# Nanobody mutants against Belnapia rosea HflX

The surface covered in this work combined an extended strand, nearby loops and a helix, and offered acidic, basic and hydrophobic side chains. It belonged to the GTP-binding protein HflX of Belnapia rosea, whose sequence here may represent a single domain.

Target sequence: MQAMCDPQQTLQHNPMVEDLLVLPYAKQGLIGEVYESAWVLSEEHDETGRVLRVRGLPGAITRLQRSLAAH

Starting nanobody (VHH, 124 residues): QVQLQESGGGLVQAGGSLRLSCAASEHTFRNPLSGWFRQAPGKEREFVAAINELDGSTYYADSVKGRFTISRDNAKRTQYLQMSSLKPEDTAVYYCAAAYSSSGYSEEDFYVYWGQGTQVTVSS

The two are predicted to dock like this:
Amino acid sequence: MQAMCDPQQTLQHNPMVEDLLVLPYAKQGLIGEVYESAWVLSEEHDETGRVLRVRGLPGAITRLQRSLAAH
Amino acid sequence: QVQLQESGGGLVQAGGSLRLSCAASEHTFRNPLSGWFRQAPGKEREFVAAINELDGSTYYADSVKGRFTISRDNAKRTQYLQMSSLKPEDTAVYYCAAAYSSSGYSEEDFYVYWGQGTQVTVSS
Repeated sequence: MQAMCDPQQTLQHNPMVEDLLVLPYAKQGLIGEVYESAWVLSEEHDETGRVLRVRGLPGAITRLQRSLAAH
Repeated sequence: QVQLQESGGGLVQAGGSLRLSCAASEHTFRNPLSGWFRQAPGKEREFVAAINELDGSTYYADSVKGRFTISRDNAKRTQYLQMSSLKPEDTAVYYCAAAYSSSGYSEEDFYVYWGQGTQVTVSS
């Protein structure tokens, strides 16, 4: 837990988690799901796609991971 | 399309060491999570080790902690599994894998890219 916690993080009973996601250009259609399911803390682009740092509830993060893995 | 290729497998005596390597076909390939799984004859494939490529965190199955070390050379986009104090029960086909997310490191369903496997045989 960070000393400068997001107030939303401290209001929830379940601890929120952070994850680093790589969204390859072939899977850019999932970008909306990422923004709908988690707080996007930063987004960078490189030659392979988008690199996203996200924070969210464990169930939401798990769902995103499964969507990324489905192909 | 990214392809993963394992190398370094072989026959080794109990107590010995091996270093497995896993290379991606594209140097620009970037993945937050790299892992190793293994499958012994007649058993389900099981998690061995993983490394978070973006912050360097490492994870190990209880059966290999203290004996195996996962690492990565970011410049070469190559990951390694250093296996020491090998036991006959470590005999298996070892697979490297990569995922788009840094979480779920022990869940093989989250890994998208897989190598073909390399045999490790530990004789007693």

All structures, and every gain or loss described, were computed estimates rather than measurements. Residues were numbered sequentially along each chain, not by an antibody scheme. Each mutant was made from and compared with the reference, the best design up to that point. The first reference was the starting nanobody, which the model could not place reliably on the target.

## 1. Y100V

A small, branched valine replaced the aromatic Y100 in the binder's CDR3, which had no dependable contacts. The mutant was inferior by the score. Its placement was also uncertain, so no contact explained the drop.

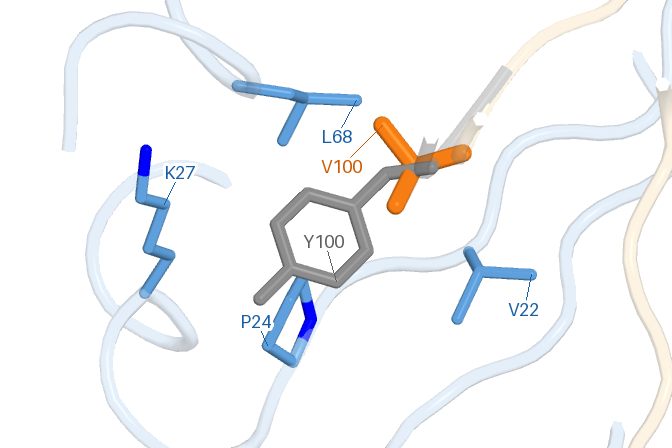
Y100V with target V22, P24, K27 and L68, showing the old side chain in gray, the new one in orange and target residues in blue. The close-ups each come from a single predicted structure, whose polar contacts are dashed; some don't hold up in repeat predictions, and the text doesn't count them.

## 2. S103D

This mutation put a negative charge at CDR3 residue S103, whose partners were unknown. By the model, the nanobody became less likely to bind. It still lacked a credible pose, leaving the cause open.

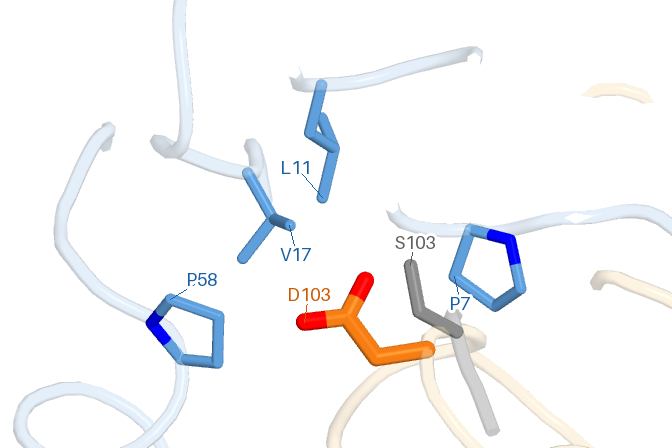
S103D, with the old binder laid onto the new pose, near target P7, L11, V17 and P58.

## 3. Y100F and V112L

In CDR3, Y100 lost its hydroxyl and V112 grew by one carbon; neither had established contacts. The pair scored as inferior. No reliable complex emerged, and the two effects could not be separated.

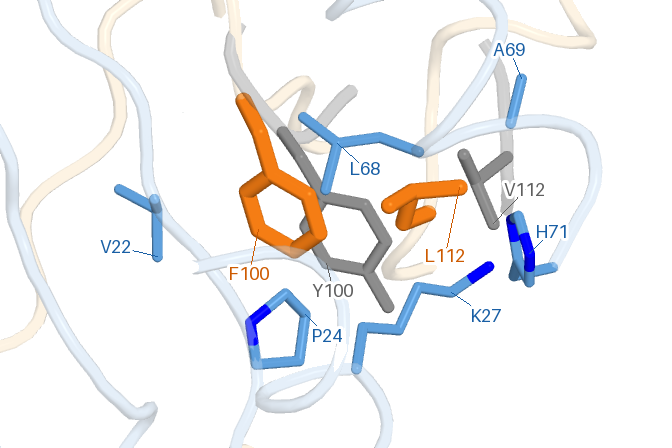
Y100F and V112L with target V22, P24, K27, L68, A69 and H71.

## 4. Y100I and F110A

Two CDR3 aromatics, both without known partners, became aliphatic. The model rated this mutant less likely to bind. Its position remained unresolved, giving no structural reason.

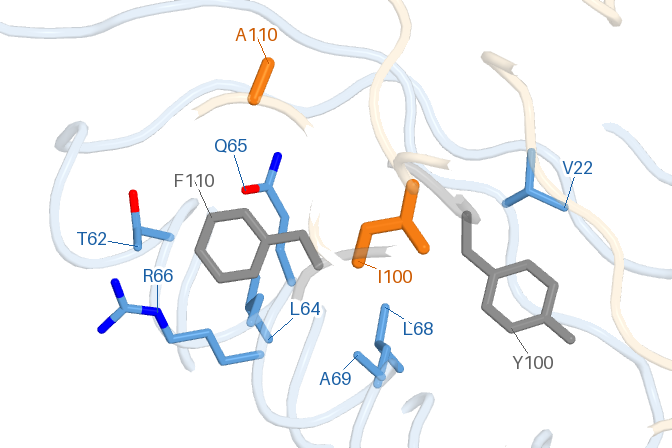
Y100I and F110A beside target V22, T62, Q65, R66 and L68.

## 5. R30Q

Neutral glutamine replaced R30 in CDR1, which had no assignable contacts in the starting design. The result was inferior by the score. The lost charge may have mattered, but there was no trustworthy pose to show it.

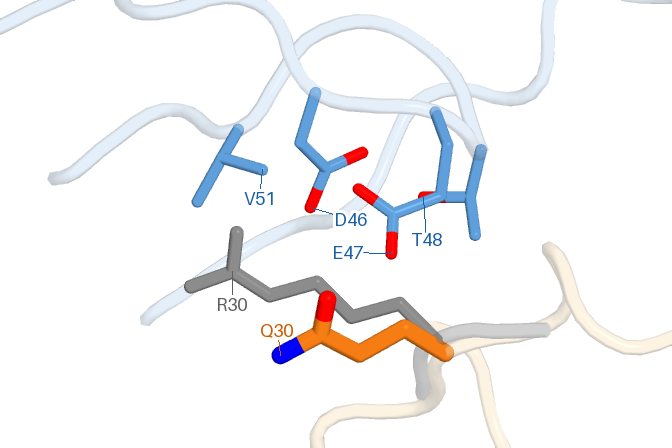
R30Q near target D46, E47, T48 and V51.

## 6. P32Q

The rigid P32 in CDR1, also without defined contacts, became a flexible, polar glutamine. Binding was less likely, by the model. Placement stayed uncertain, and the starting design remained the reference.

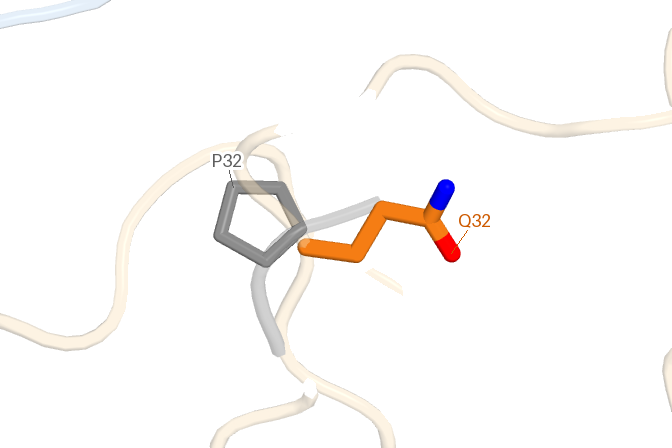
P32Q, with the old binder laid onto the new pose and no target residue close enough to draw.

## 7. Y100L

Leucine replaced Y100, which still had no dependable partners. The modelled interface improved greatly, and this mutant became the reference.

The nanobody now had a well-defined pose. L100 formed a backbone-to-backbone hydrogen bond with target V22, and nestled against target V22, P24, K27 and L68. This largely hydrophobic patch probably selected for shape as well as greasiness. Leucine branches farther from the backbone than valine or isoleucine and is smaller than the aromatics, which may have let it fill the site while the backbones paired.

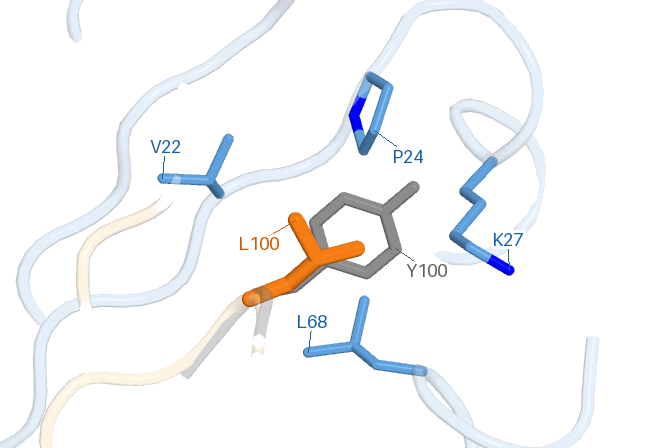
Y100L among target V22, P24, K27 and L68.

## 8. V112I

Binder V112, which rested against A69 on the target helix, was enlarged to isoleucine. The mutant was far less likely to bind, by the model. The defined pose disappeared, suggesting that there was little room for an extra carbon beside the helix.

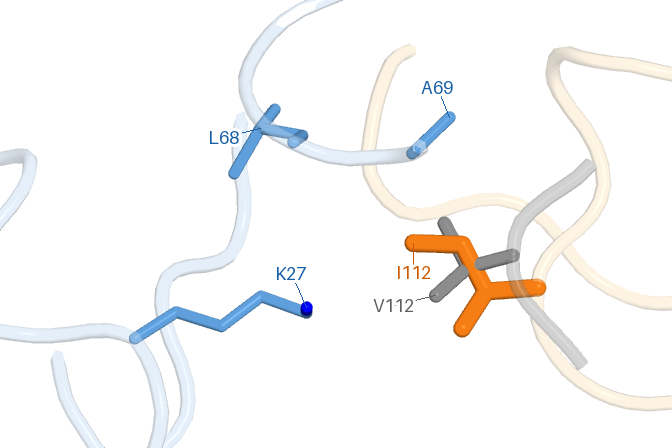
V112I with target K27, L68 and A69.

## 9. G104V

Valine replaced G104 in CDR3, which only grazed target Q65. The modelled interface deteriorated. V104 made no closer contact, while binder S101 lost its hydrogen bond to Q65 and binder S103 lost its backbone bond to the same residue. Glycine probably allowed a loop shape that valine disfavored.

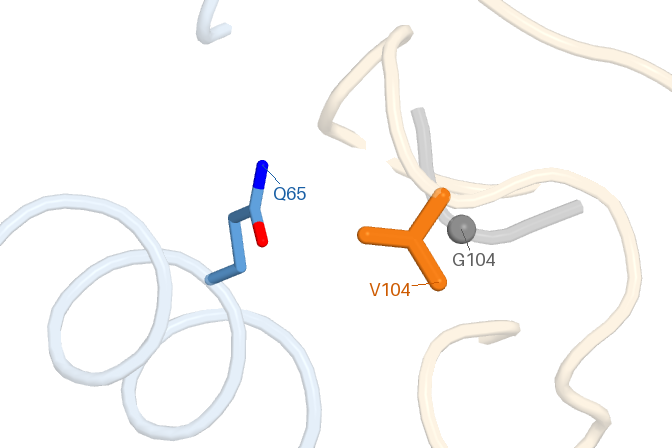
G104V beside target Q65.

## 10. R30V

Binder R30, which formed a salt bridge with target D46 in the reference, became valine. By the score, the mutant was markedly inferior. It could no longer be placed reliably. A short hydrocarbon cannot pair with aspartate, so the salt bridge had likely helped anchor CDR1.

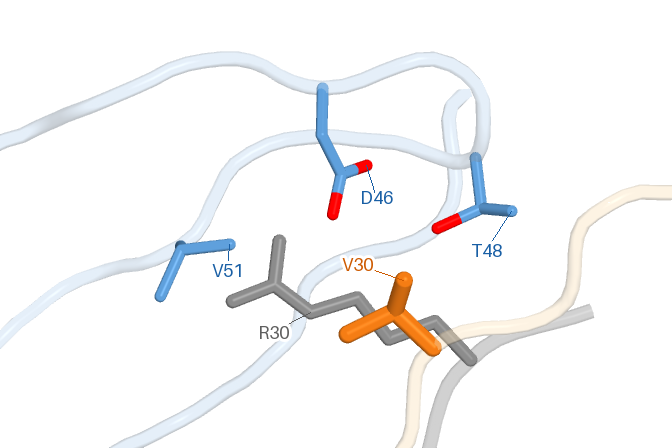
R30V near target D46, T48 and V51.

## 11. S103A

This mutation removed the hydroxyl from binder S103, which hydrogen-bonded to target D19 and Q65 through both side chain and backbone. The model judged the mutant less likely to bind. A103 merely brushed those residues, with even the backbone bonds gone. The hydroxyl apparently helped hold the loop between the target's strand and helix.

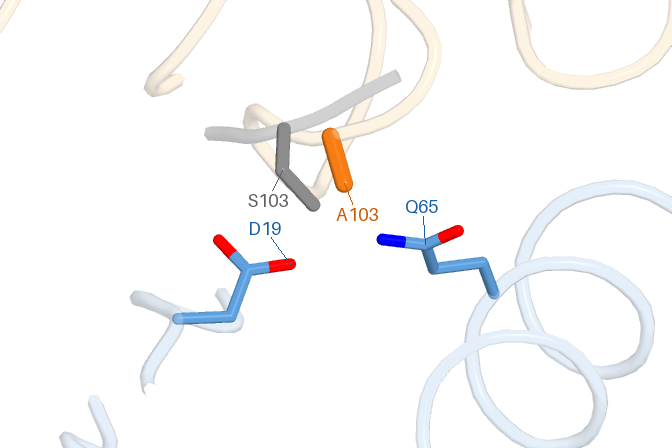
S103A with target D19 and Q65.

## 12. T28S

A methyl group was trimmed from T28 in CDR1, which lightly touched target loop residues E47 and T48. The mutant was superior by the score and became the reference, carrying S28 along with L100. S28 made the same faint contacts, so these did not explain the gain.

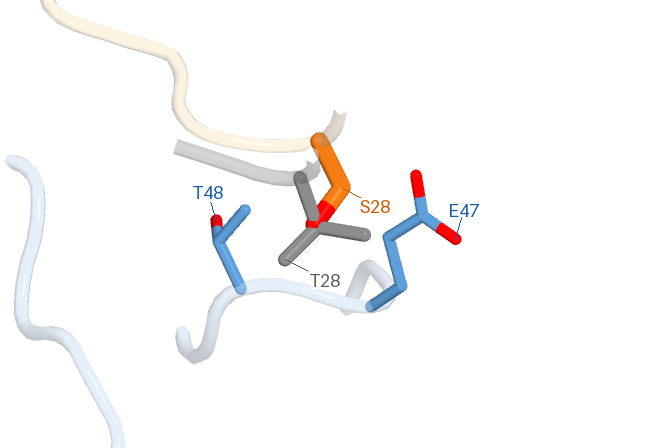
T28S next to target E47 and T48.

## 13. S103T and F110G

Binder S103, bonded to target D19 and Q65, gained a methyl group. Binder F110, which lay across target T62, Q65 and R66, lost its side chain. The modelled interface deteriorated sharply, and no dependable pose remained. Either crowding at position 103 or the missing ring could have been responsible.

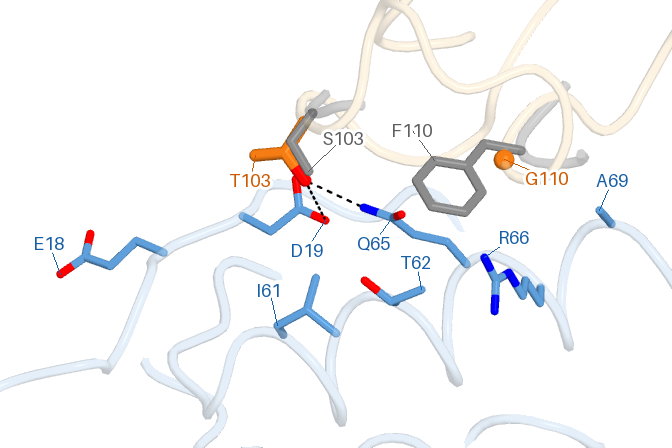
S103T and F110G with target D19, I61, T62, Q65 and R66.

## 14. L100W and F110Y

Tryptophan replaced binder L100 in the patch formed by target V22, P24, K27 and L68, while F110 gained a hydroxyl beside target T62, Q65 and R66. Binding became much less likely, by the model. The pose was lost. Tryptophan may have overfilled the leucine site, although tyrosine could also have contributed.

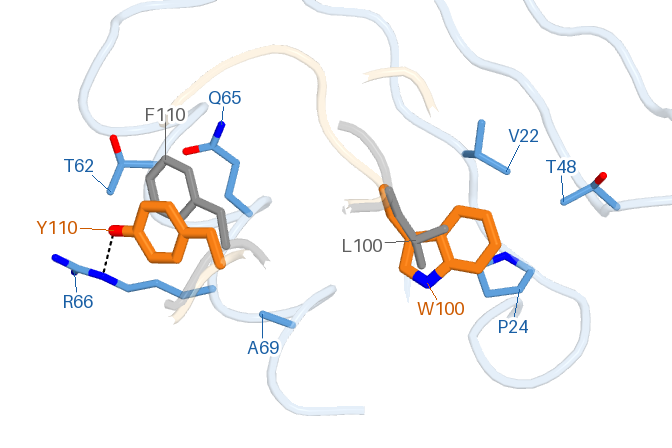
L100W and F110Y with target V22, P24, T62, Q65 and R66.

## 15. S101G

Binder S101, which leaned on and hydrogen-bonded to target Q65, became glycine. The score placed this mutant far below the reference. G101 only skimmed target D19, L20, L21 and Q65, and neighboring binder S102 lost both its backbone and side-chain hydrogen bonds to the backbone of target L20. Removing the side chain and adding flexibility probably loosened this stretch of CDR3.

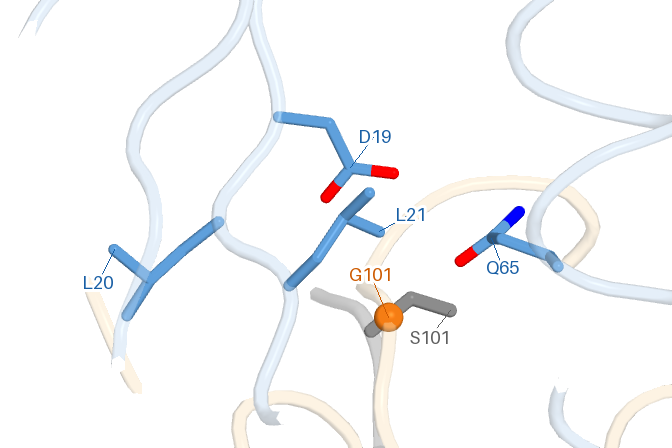
S101G near target D19, L20, L21 and Q65.

## 16. D109P and F110Y

Proline replaced CDR3 residue D109, which was in marginal contact with target R66 and A69. Tyrosine replaced F110 against target T62, Q65 and R66. The combination was greatly inferior by the score and had no reliable pose. Proline may have distorted the loop, or the added hydroxyl may have fitted poorly; F110Y was never tested alone.

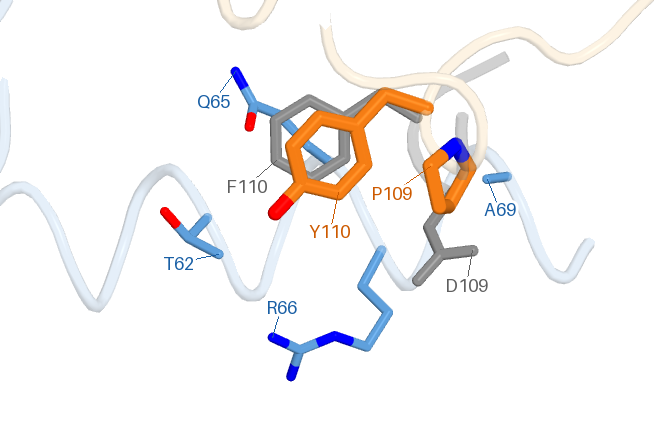
D109P and F110Y beside target T62, Q65, R66 and A69.

## 17. N52R and V112A

Arginine replaced N52 in CDR2, which had no consistent target contact, and alanine replaced V112 against target A69. The modelled interface improved, and both mutations entered the reference.

R52 came only into light contact with the acidic target residues E18 and D19, while A112 still sat against A69. Elsewhere, binder R30 gained contact with target V22. Binder S101 settled against target L21 and now bonded to Q65 through its backbone instead of its side chain. Binder L54 lost contact with target L20, and binder S102 lost its backbone pairing with that residue. Charge attraction or a closer fit at the helix could have driven this rearrangement, but neither mutation was isolated.

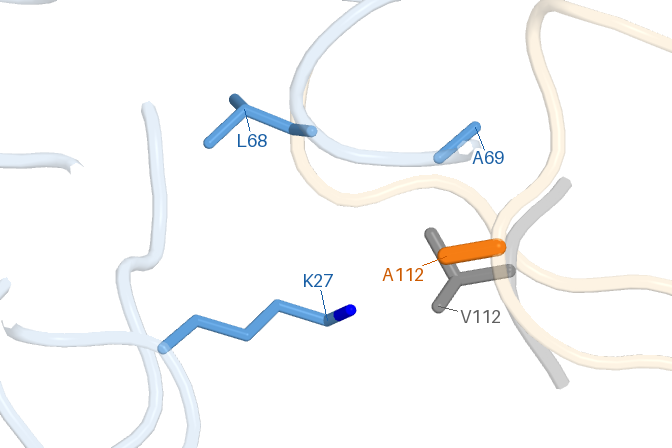
V112A with target K27, L68 and A69.

## 18. R30G and F110M

Glycine replaced binder R30, which touched target V22 and formed the salt bridge with D46. Methionine replaced F110 against target T62, Q65 and R66. By the model, the mutant was far less likely to bind.

G30 lacked the salt bridge and scarcely reached V22, while M110 kept Q65 and R66 but lost T62. Binder S28 lost contact with target E47, and S101 lost its hold on target L21 and its backbone bond to Q65. Binder F29 gained contacts with target H45, D46 and V51, evidently without compensating. The result fitted the earlier losses at position 30, although methionine may have shared the blame.

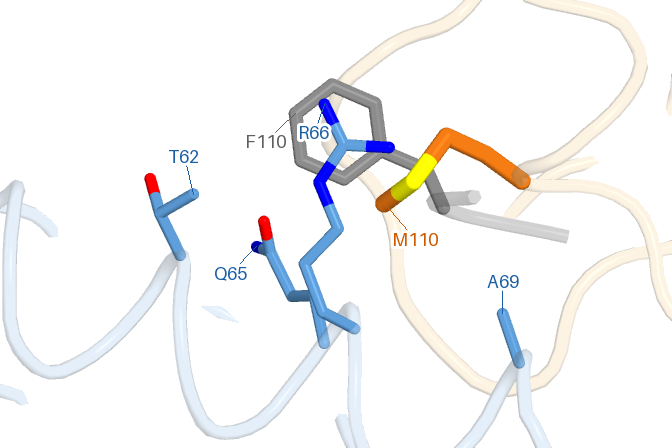
F110M against target T62, Q65, R66 and A69.

## The best design

Mutant 17 was the best overall, carrying T28S, N52R, Y100L and V112A. It was far superior to the start by the score, and its interface was predicted with confidence.

Final sequence: QVQLQESGGGLVQAGGSLRLSCAASEHSFRNPLSGWFRQAPGKEREFVAAIRELDGSTYYADSVKGRFTISRDNAKRTQYLQMSSLKPEDTAVYYCAAALSSSGYSEEDFYAYWGQGTQVTVSS

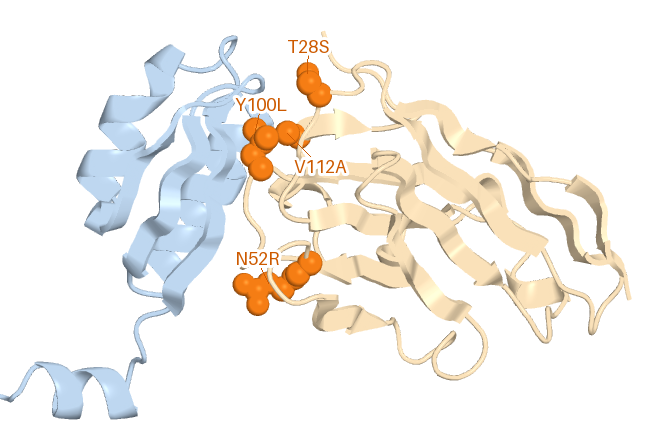
The final complex, with the target in pale blue, the binder in pale orange and side chains that differ from the start as orange spheres.

## What the predictions favored

CDR3 carried most of the modelled interface. The predictions favored leucine at binder position 100, filling the patch at target V22, P24, K27 and L68 and pairing with the V22 backbone. They favored small residues next: serines at 101 to 103 and glycine at 104, which together hydrogen-bonded to target D19 and Q65.

Along the target helix, the best design laid F110 across T62, Q65 and R66, paired D109 with R66 in a salt bridge, and set a small A112 against A69. Every mutant that altered F110 fared worse, though each carried a second mutation. In CDR1, the model preferred arginine at 30 for target D46 and serine at 28 beside target E47, and kept P32 against target L20 and V22. Arginine at 52 was supported only together with A112.

The predictions argued against aromatic or beta-branched residues at 100, extra bulk at 104 or 112, loss of the serines at 101 or 103, and removal of the positive charge at 30.